Target, a type II toxin-antitoxin system RelE/ParE family toxin from Pelagicoccus: MERAEERAGSRVVGLIFHRLVQQDLRVVLRYYEKEGGSALADRFFRELDTLVHEIENHPTRFHKVAGNLRRADLERFPYHLLFTEGTKGIRVLVLRHHRRNPNFGIQRK

Starting antibody Fv: VH: EVQLQQSGAELVRAGSSVKMSCKASGYTFTDSEMNWVKQRPGQGLEWIGYIDPADGETKYNEKFKGKTTLTVDKSSSTAYMQLRSLTSEDSAVYFCARSHHRPIVWKIPYWGQGTTLTVSS VL: DISMTQGTSSLSARLGDRVTISCRASQDIGRYLNWYQQKPDGTVSLLIYYGSYSDSGVPSRFSGSGSGTDYSLTISTLEQEDIATYFCQQSYIDPSTFGGGTKLEIK

A model of the two together, with the target as the first chain:
Amino acid sequence: MERAEERAGSRVVGLIFHRLVQQDLRVVLRYYEKEGGSALADRFFRELDTLVHEIENHPTRFHKVAGNLRRADLERFPYHLLFTEGTKGIRVLVLRHHRRNPNFGIQRK
Amino acid sequence: EVQLQQSGAELVRAGSSVKMSCKASGYTFTDSEMNWVKQRPGQGLEWIGYIDPADGETKYNEKFKGKTTLTVDKSSSTAYMQLRSLTSEDSAVYFCARSHHRPIVWKIPYWGQGTTLTVSS
Amino acid sequence: DISMTQGTSSLSARLGDRVTISCRASQDIGRYLNWYQQKPDGTVSLLIYYGSYSDSGVPSRFSGSGSGTDYSLTISTLEQEDIATYFCQQSYIDPSTFGGGTKLEIK
């Protein structure tokens, strides 16, 4: 039987990225490319892409860390996304390392 | 399906201004930046800038700052580009093009058909 | 600004040939390199993004490769519909910039 939360988490109007996420991603992809070549950077990229699709389709499966701010962790890499869900859709605010200052990126709108 | 319908060809005199349009359909207009790209005959492509329809913020290639103004009308899902002080160097095809960040790398998958501008002396 | 150089402005090949189009960036762009196809009617479409990933619906005969400053687009088996001009684009540093294009013709 379907739950009310399944309805809320199955389709969202849209998912957009804060413009600075491109910079966050660029830094991380460059790091992994230097550490393990294109193959390592590709594994990061593909896992991150998969996580973004999971957020888009099932945003409520990811726990809240403050207010409407939710956190989604990569499985094989020590990075996570922070995102909000509002009436206008999902907004991904930051890609950051688990050990990064927890205030990094949370003021992005 | 995503569609970007641009306004028709323009023949204008040097020194004047022109404003061309790009009507978007098939997606939520405010979800993505609208880019503009110049292509002179037999030459490559130059990125002019973008506008974020959600808040009207713009980013211009410095080469085109002062020449161009990008605007949007959210109610009609239409983006506009105005070119001023036209010279023969402005004769080109101008594309509007929707950028996309999924999967999370910036790219421009959706292009309008282009608007041909001819500037006469 | 990062300049993008496509060393060949025009290329002729036969149907069924393997064709490679080159693109060089003036600095390391970390595979932030896209490829576009412009058909003779002026229609532009994205083929490849982030160096080697195919956009949706792109035929499997198209592939991208490269790293650092040197990138290539390969068509494994040239078809009539592949008559077009091909542009590379870097998206690493603003302003985003394009190569000068390589016009592909079938002889």

The site was a largely helical face of the toxin, with a hydrophobic patch (F17, L25, L29, F45, L48) bordered by polar and charged residues such as R19, Q22, R26, R30, E33 and D42. Antibody residues carry HC (heavy chain) or LC (light chain) and are numbered sequentially along each chain; unprefixed residues are the target's. All structures and outcomes here are predictions, with no measurements behind them. Each mutant was compared with the template, the best design up to that point.

## Mutant 1: HC 102, LC 92

HC R102→Y + LC Y92→R was predicted to destabilize the complex severely. In the template, HC R102 formed a salt bridge with E56, and LC Y92 lay against R26 and R30. The mutant could not be placed reliably, but losing an ion pair and putting arginine beside arginines were plausible costs.

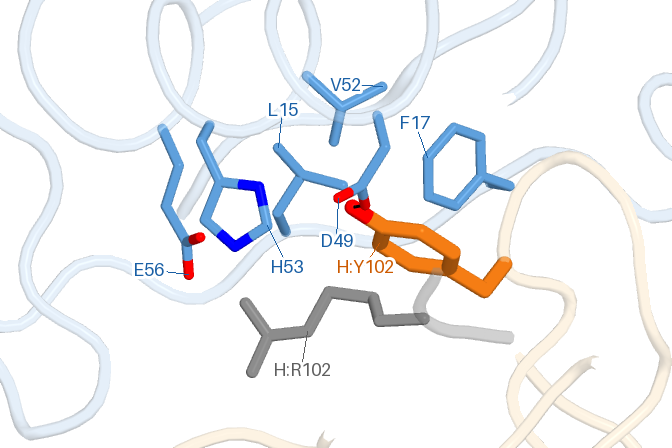
HC R102→Y with target F17, D49, H53 and E56, showing the old side chain in gray, the new one in orange and target residues in blue. Throughout, dashed lines are the polar contacts of just the one model drawn; a bond that most other predictions lack is treated as absent in the text.

## Mutant 2: HC 103, LC 32 and 50

HC P103→D + LC Y32→W + LC Y50→G ranked far worse, and its binding geometry was uncertain. HC P103 and LC Y50 had both covered F45, while LC Y32 had rested on R26. Aspartate and glycine probably made poor partners for that exposed aromatic ring.

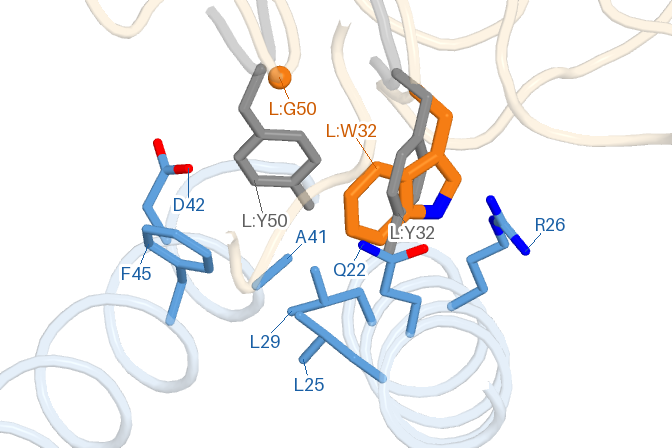
LC Y32→W and LC Y50→G with target R26, L29 and F45.

## Mutant 3: HC 101 and 105, LC 53

HC H101→S + HC V105→T + LC Y53→R was expected to hurt badly, and gave no trustworthy model of the complex. The original residues had contacted F17, Q22, D42 and F45. More polar side chains at HC 105 and LC 53 may again have served F45 poorly.

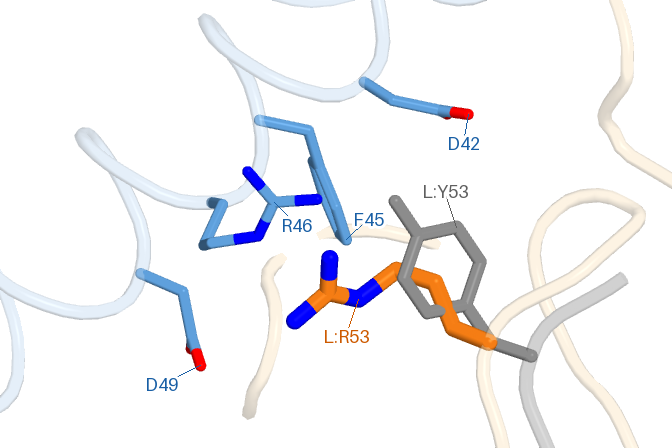
LC Y53→R with target D42, F45, R46 and D49.

## Mutant 4: HC 57, LC 28

HC E57→L + LC D28→E scored below the template. Leucine only grazed R19, where glutamate had formed a salt bridge, and LC E28 failed to keep the aspartate's bridge to R30. Preserving a charge evidently did not guarantee preserving its pairing.

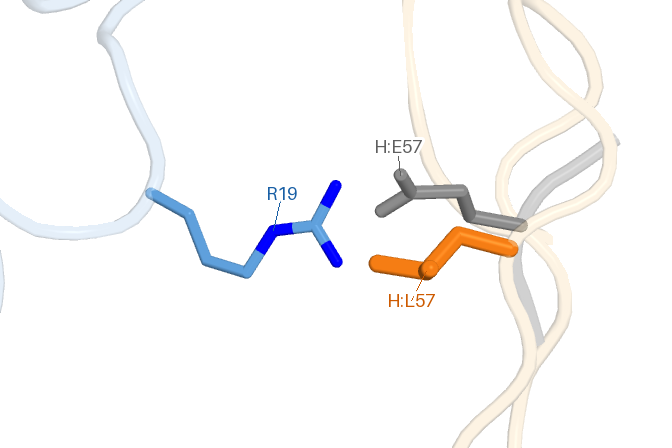
HC E57→L with target R19.

## Mutant 5: HC 103 and 104, LC 30

HC P103→S + HC I104→L + LC G30→I was predicted to stabilize the complex greatly and became the template. HC L104 kept the isoleucine's contacts with F17, L25 and L48 and added F45 and D49. HC S103 gave up proline's contact with F45 but made a backbone hydrogen bond to Q22, as HC I104 had before. LC I30 packed against L29, R30 and E33, where glycine had offered almost nothing.

The antibody shifted, bringing LC Y32 onto L29 while HC H101 lost Q22 and HC R102 lost E56. Fuller nonpolar packing probably outweighed those losses, though no single replacement could be credited.

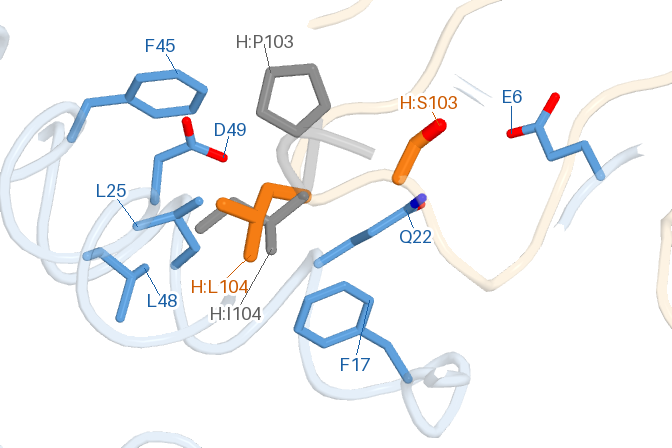
HC I104→L and HC P103→S with target F17, Q22, L25, F45 and L48.

## Mutant 6: LC 32 and 56

LC Y32→D + LC S56→I ranked much worse. The aspartate gained a salt bridge with R26 but surrendered the ring's packing on R26 and L29, and LC Y53 lost hold of D42 and R46. LC 56 stayed out of contact. The new ion pair apparently could not repay the lost packing.

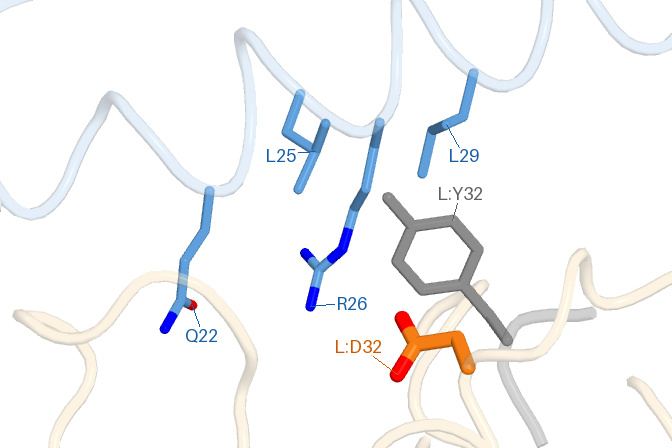
LC Y32→D with target R26 and L29.

## Mutant 7: HC 27 and 106

HC Y27→E + HC W106→P was predicted to be helpful and was carried forward as the template. Proline settled against Q22, which tryptophan had only brushed, and may also have stiffened CDR-H3. HC 27 made no lasting target contact in either form, so contacts could not explain any contribution from it.

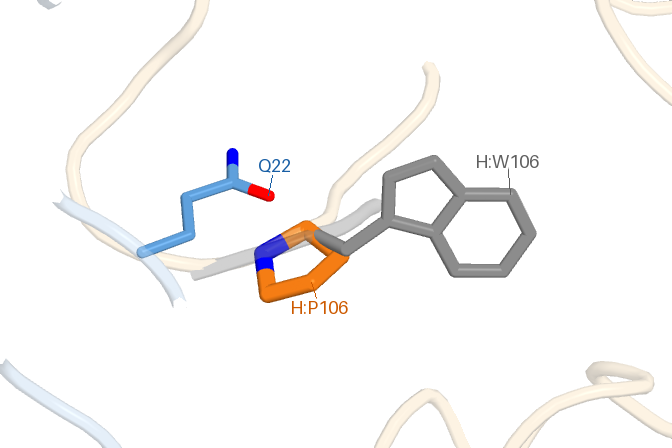
HC W106→P with target Q22.

## Mutant 8: HC 106, LC 30

HC P106→T + LC I30→M scored far below the template. Threonine hydrogen-bonded to Q22 in place of proline's packing, and methionine kept R30 and E33 but lost L29. Both replacements allowed more flexibility, which may have added to the cost of uncovering L29.

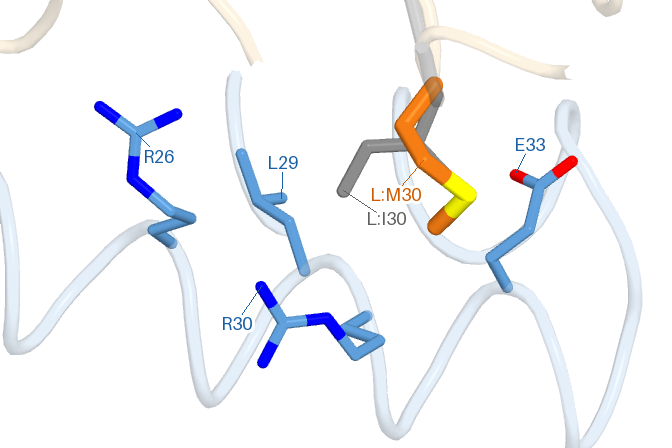
LC I30→M with target L29, R30 and E33.

## Mutant 9: LC 49, 50 and 92

LC Y49→F + LC Y50→Q + LC Y92→R was predicted to be very harmful. LC 49 had been marginal and now lost contact. LC Q50 still reached F45 but no longer L29, and LC R92 put a positive charge near R30, to which tyrosine had hydrogen-bonded. The antibody moved, and LC Y53 lost its bond to D42. Repulsion and thinner packing probably both counted.

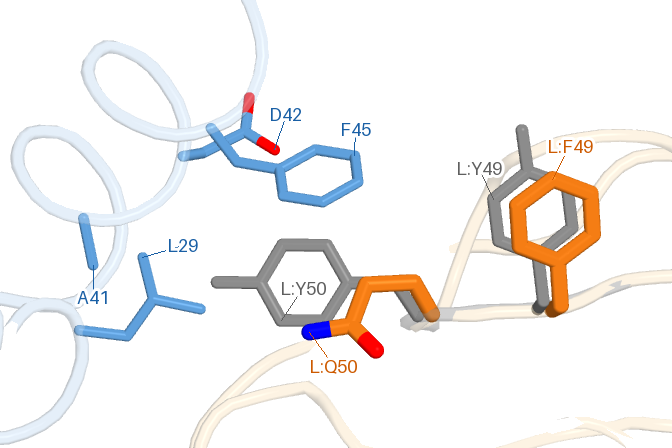
LC Y50→Q and LC Y49→F with target L29, D42 and F45.

## Mutant 10: HC 55 and 105, LC 32

HC D55→N + HC V105→H + LC Y32→G was expected to hurt considerably. Each replacement gave something up: asparagine the salt bridge to R19, histidine the packing on F45, and glycine the packing on R26 and L29. The shifted complex also brought LC D28 close to the like-charged E33.

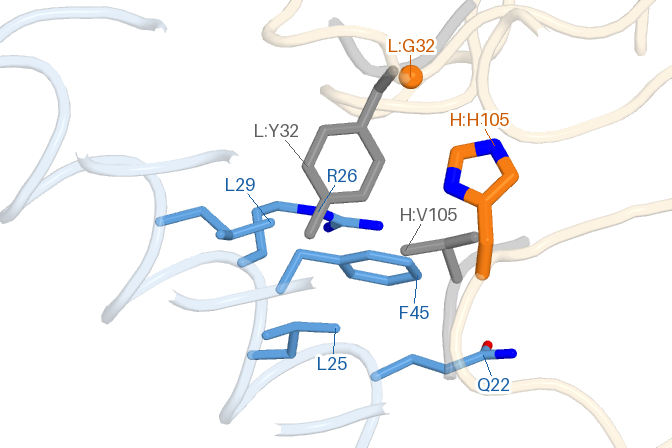
HC V105→H and LC Y32→G with target Q22, R26, L29 and F45.

## Mutant 11: HC 103 and 106, LC 32

HC S103→G + HC P106→N + LC Y32→F ranked far worse. Phenylalanine preserved the tyrosine's packing, but HC G103 lost the backbone bond to Q22 and HC N106 scarcely reached that residue. LC I30 also slipped off L29. A looser CDR-H3 was a plausible cause, though a role for the missing hydroxyl could not be excluded.

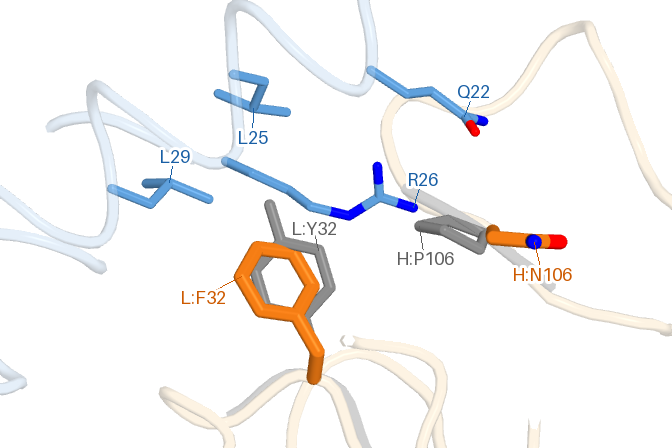
LC Y32→F and HC P106→N with target Q22, R26 and L29.

## Mutant 12: HC 31, 52 and 101

HC D31→E + HC D52→E + HC H101→A was predicted to be harmless but no better, so the template stayed. HC E31 packed more closely on I16, and HC A101 kept I16 while gaining a backbone-to-backbone hydrogen bond with F17. Meanwhile, HC 52 and HC D55 lost their salt bridges to R19. The gains and losses may have cancelled.

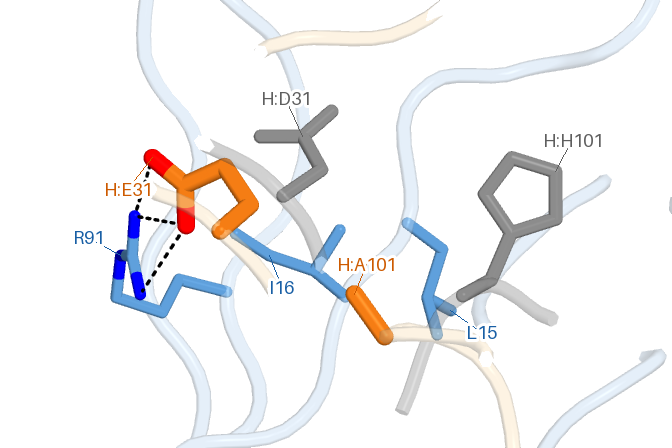
HC H101→A and HC D31→E with target L15, I16 and R91.

## Mutant 13: HC 105, LC 50 and 53

HC V105→G + LC Y50→W + LC Y53→I was predicted to destabilize the complex strongly. All three original residues had packed on F45, but only the tryptophan did now, and it missed L29. LC I53 also lost D42 and R46. New bonds from HC G105 to Q22 and HC D31 to R91 apparently could not compensate.

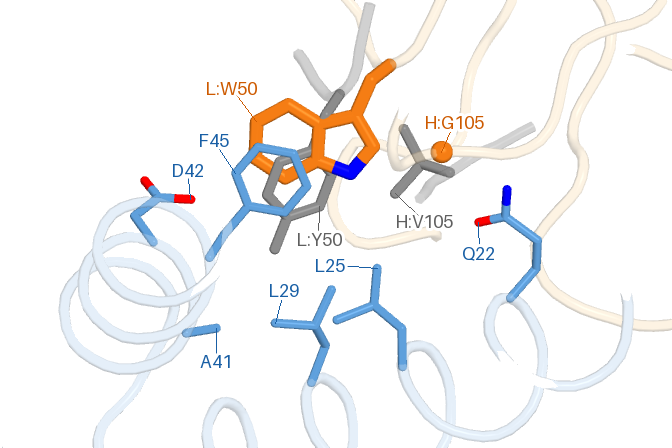
LC Y50→W and HC V105→G with target Q22, L29, D42 and F45.

## Mutant 14: HC 104, LC 30

HC L104→F + LC I30→F scored below the template. HC F104 kept the leucine's contacts and extended to D49 and V52, but HC V105 came off F45. LC F30 traded L29 and E33 for K34, and LC Y32 lost L29 too. The larger rings may have crowded out their neighbors.

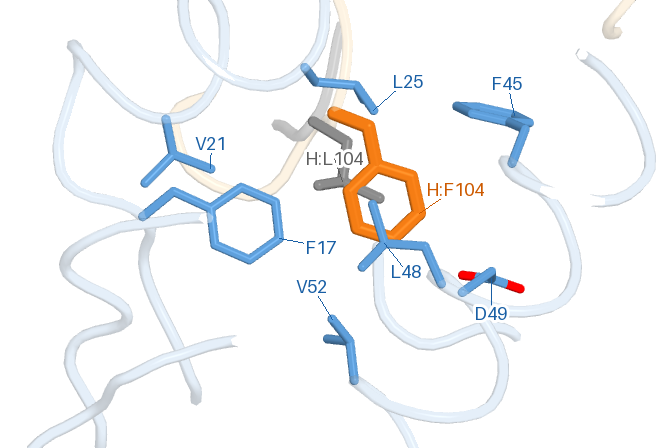
HC L104→F with target F17, L25, F45, L48 and V52.

## Mutant 15: HC 104 and 106

HC L104→H + HC P106→V was expected to hurt a great deal. Both residues kept their predecessors' contacts, although HC S103 lost its backbone bond to Q22. Contacts alone explained little here; burying a polar imidazole in the hydrophobic patch and removing proline's restraint were likely costs.

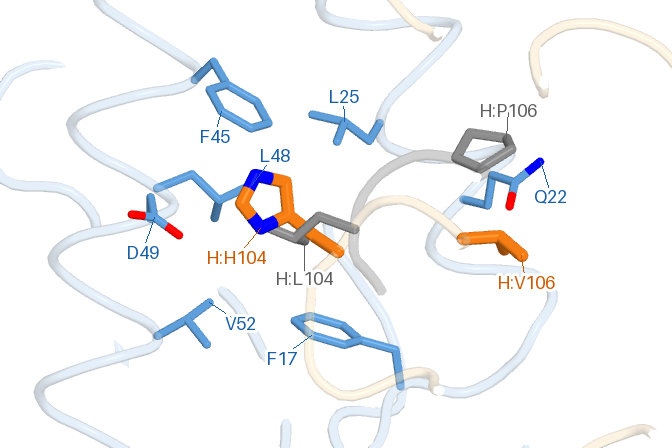
HC L104→H and HC P106→V with target F17, Q22, L25, F45 and L48.

## Mutant 16: HC 104, LC 53

HC L104→M + LC Y53→N ranked worse. Methionine stayed in the patch, exchanging L25 for D49. The short asparagine lost the tyrosine's hydrogen bond to D42 and its packing on R46, and hardly reached F45, which suggested that LC 53 needed length as well as polarity.

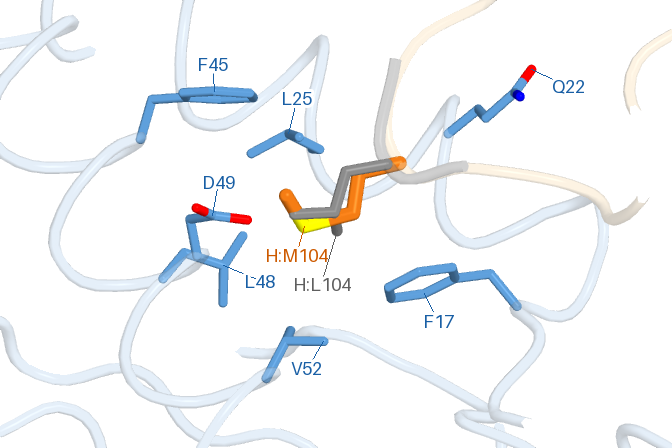
HC L104→M with target F17, L25, F45, L48 and D49.

## Mutant 17: HC 104, LC 50 and 53

HC L104→M + LC Y50→G + LC Y53→F was predicted to be highly harmful. This time methionine kept all the leucine's contacts, pointing toward the light chain as the problem. LC G50 abandoned L29 and most of its contact with F45, and LC F53 lacked the hydroxyl for D42. The antibody shifted, placing LC D28 near E33 and LC R31 near R46, both like-charge pairs.

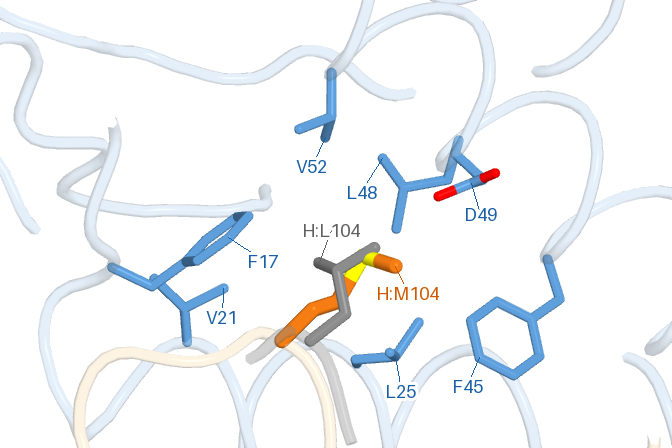
HC L104→M with target F17, L25, F45 and L48.

## What the target wants

The best design was mutant 7, which ranked far better than the start and had a confidently modelled interface. It carried HC Y27→E + HC P103→S + HC I104→L + HC W106→P + LC G30→I.

Final sequence: VH: EVQLQQSGAELVRAGSSVKMSCKASGETFTDSEMNWVKQRPGQGLEWIGYIDPADGETKYNEKFKGKTTLTVDKSSSTAYMQLRSLTSEDSAVYFCARSHHRSLVPKIPYWGQGTTLTVSS VL: DISMTQGTSSLSARLGDRVTISCRASQDIIRYLNWYQQKPDGTVSLLIYYGSYSDSGVPSRFSGSGSGTDYSLTISTLEQEDIATYFCQQSYIDPSTFGGGTKLEIK

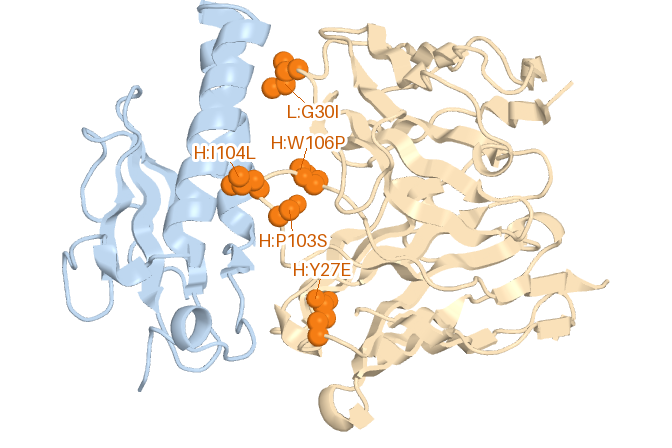
The whole final complex, with the target in pale blue, the binder in pale orange and side chains that differ from the start as orange spheres.

Since replacements always came in groups, the preferences at single positions are inferences. The predictions favored close cover of the hydrophobic patch: leucine at HC 104 among F17, L25, F45 and L48, valine at HC 105 on F45, and isoleucine at LC 30 on L29. They also favored tyrosines at LC 32 against R26 and L29, at LC 50 across L29 and F45, and at LC 53 on F45 with a hydrogen bond to D42. HC S103 and HC P106 suited Q22.

At the rim, the preferred design paired acidic HC 52, 55 and 57 with R19, LC R31 with D42, and LC Y92 with R26 and R30, while HC 31 and 101 appeared more tolerant. The predictions argued against arginine at LC 92, polar or tiny residues over the patch, bulky rings at HC 104 and LC 30 together, and trading established packing for an extra hydrogen bond or salt bridge.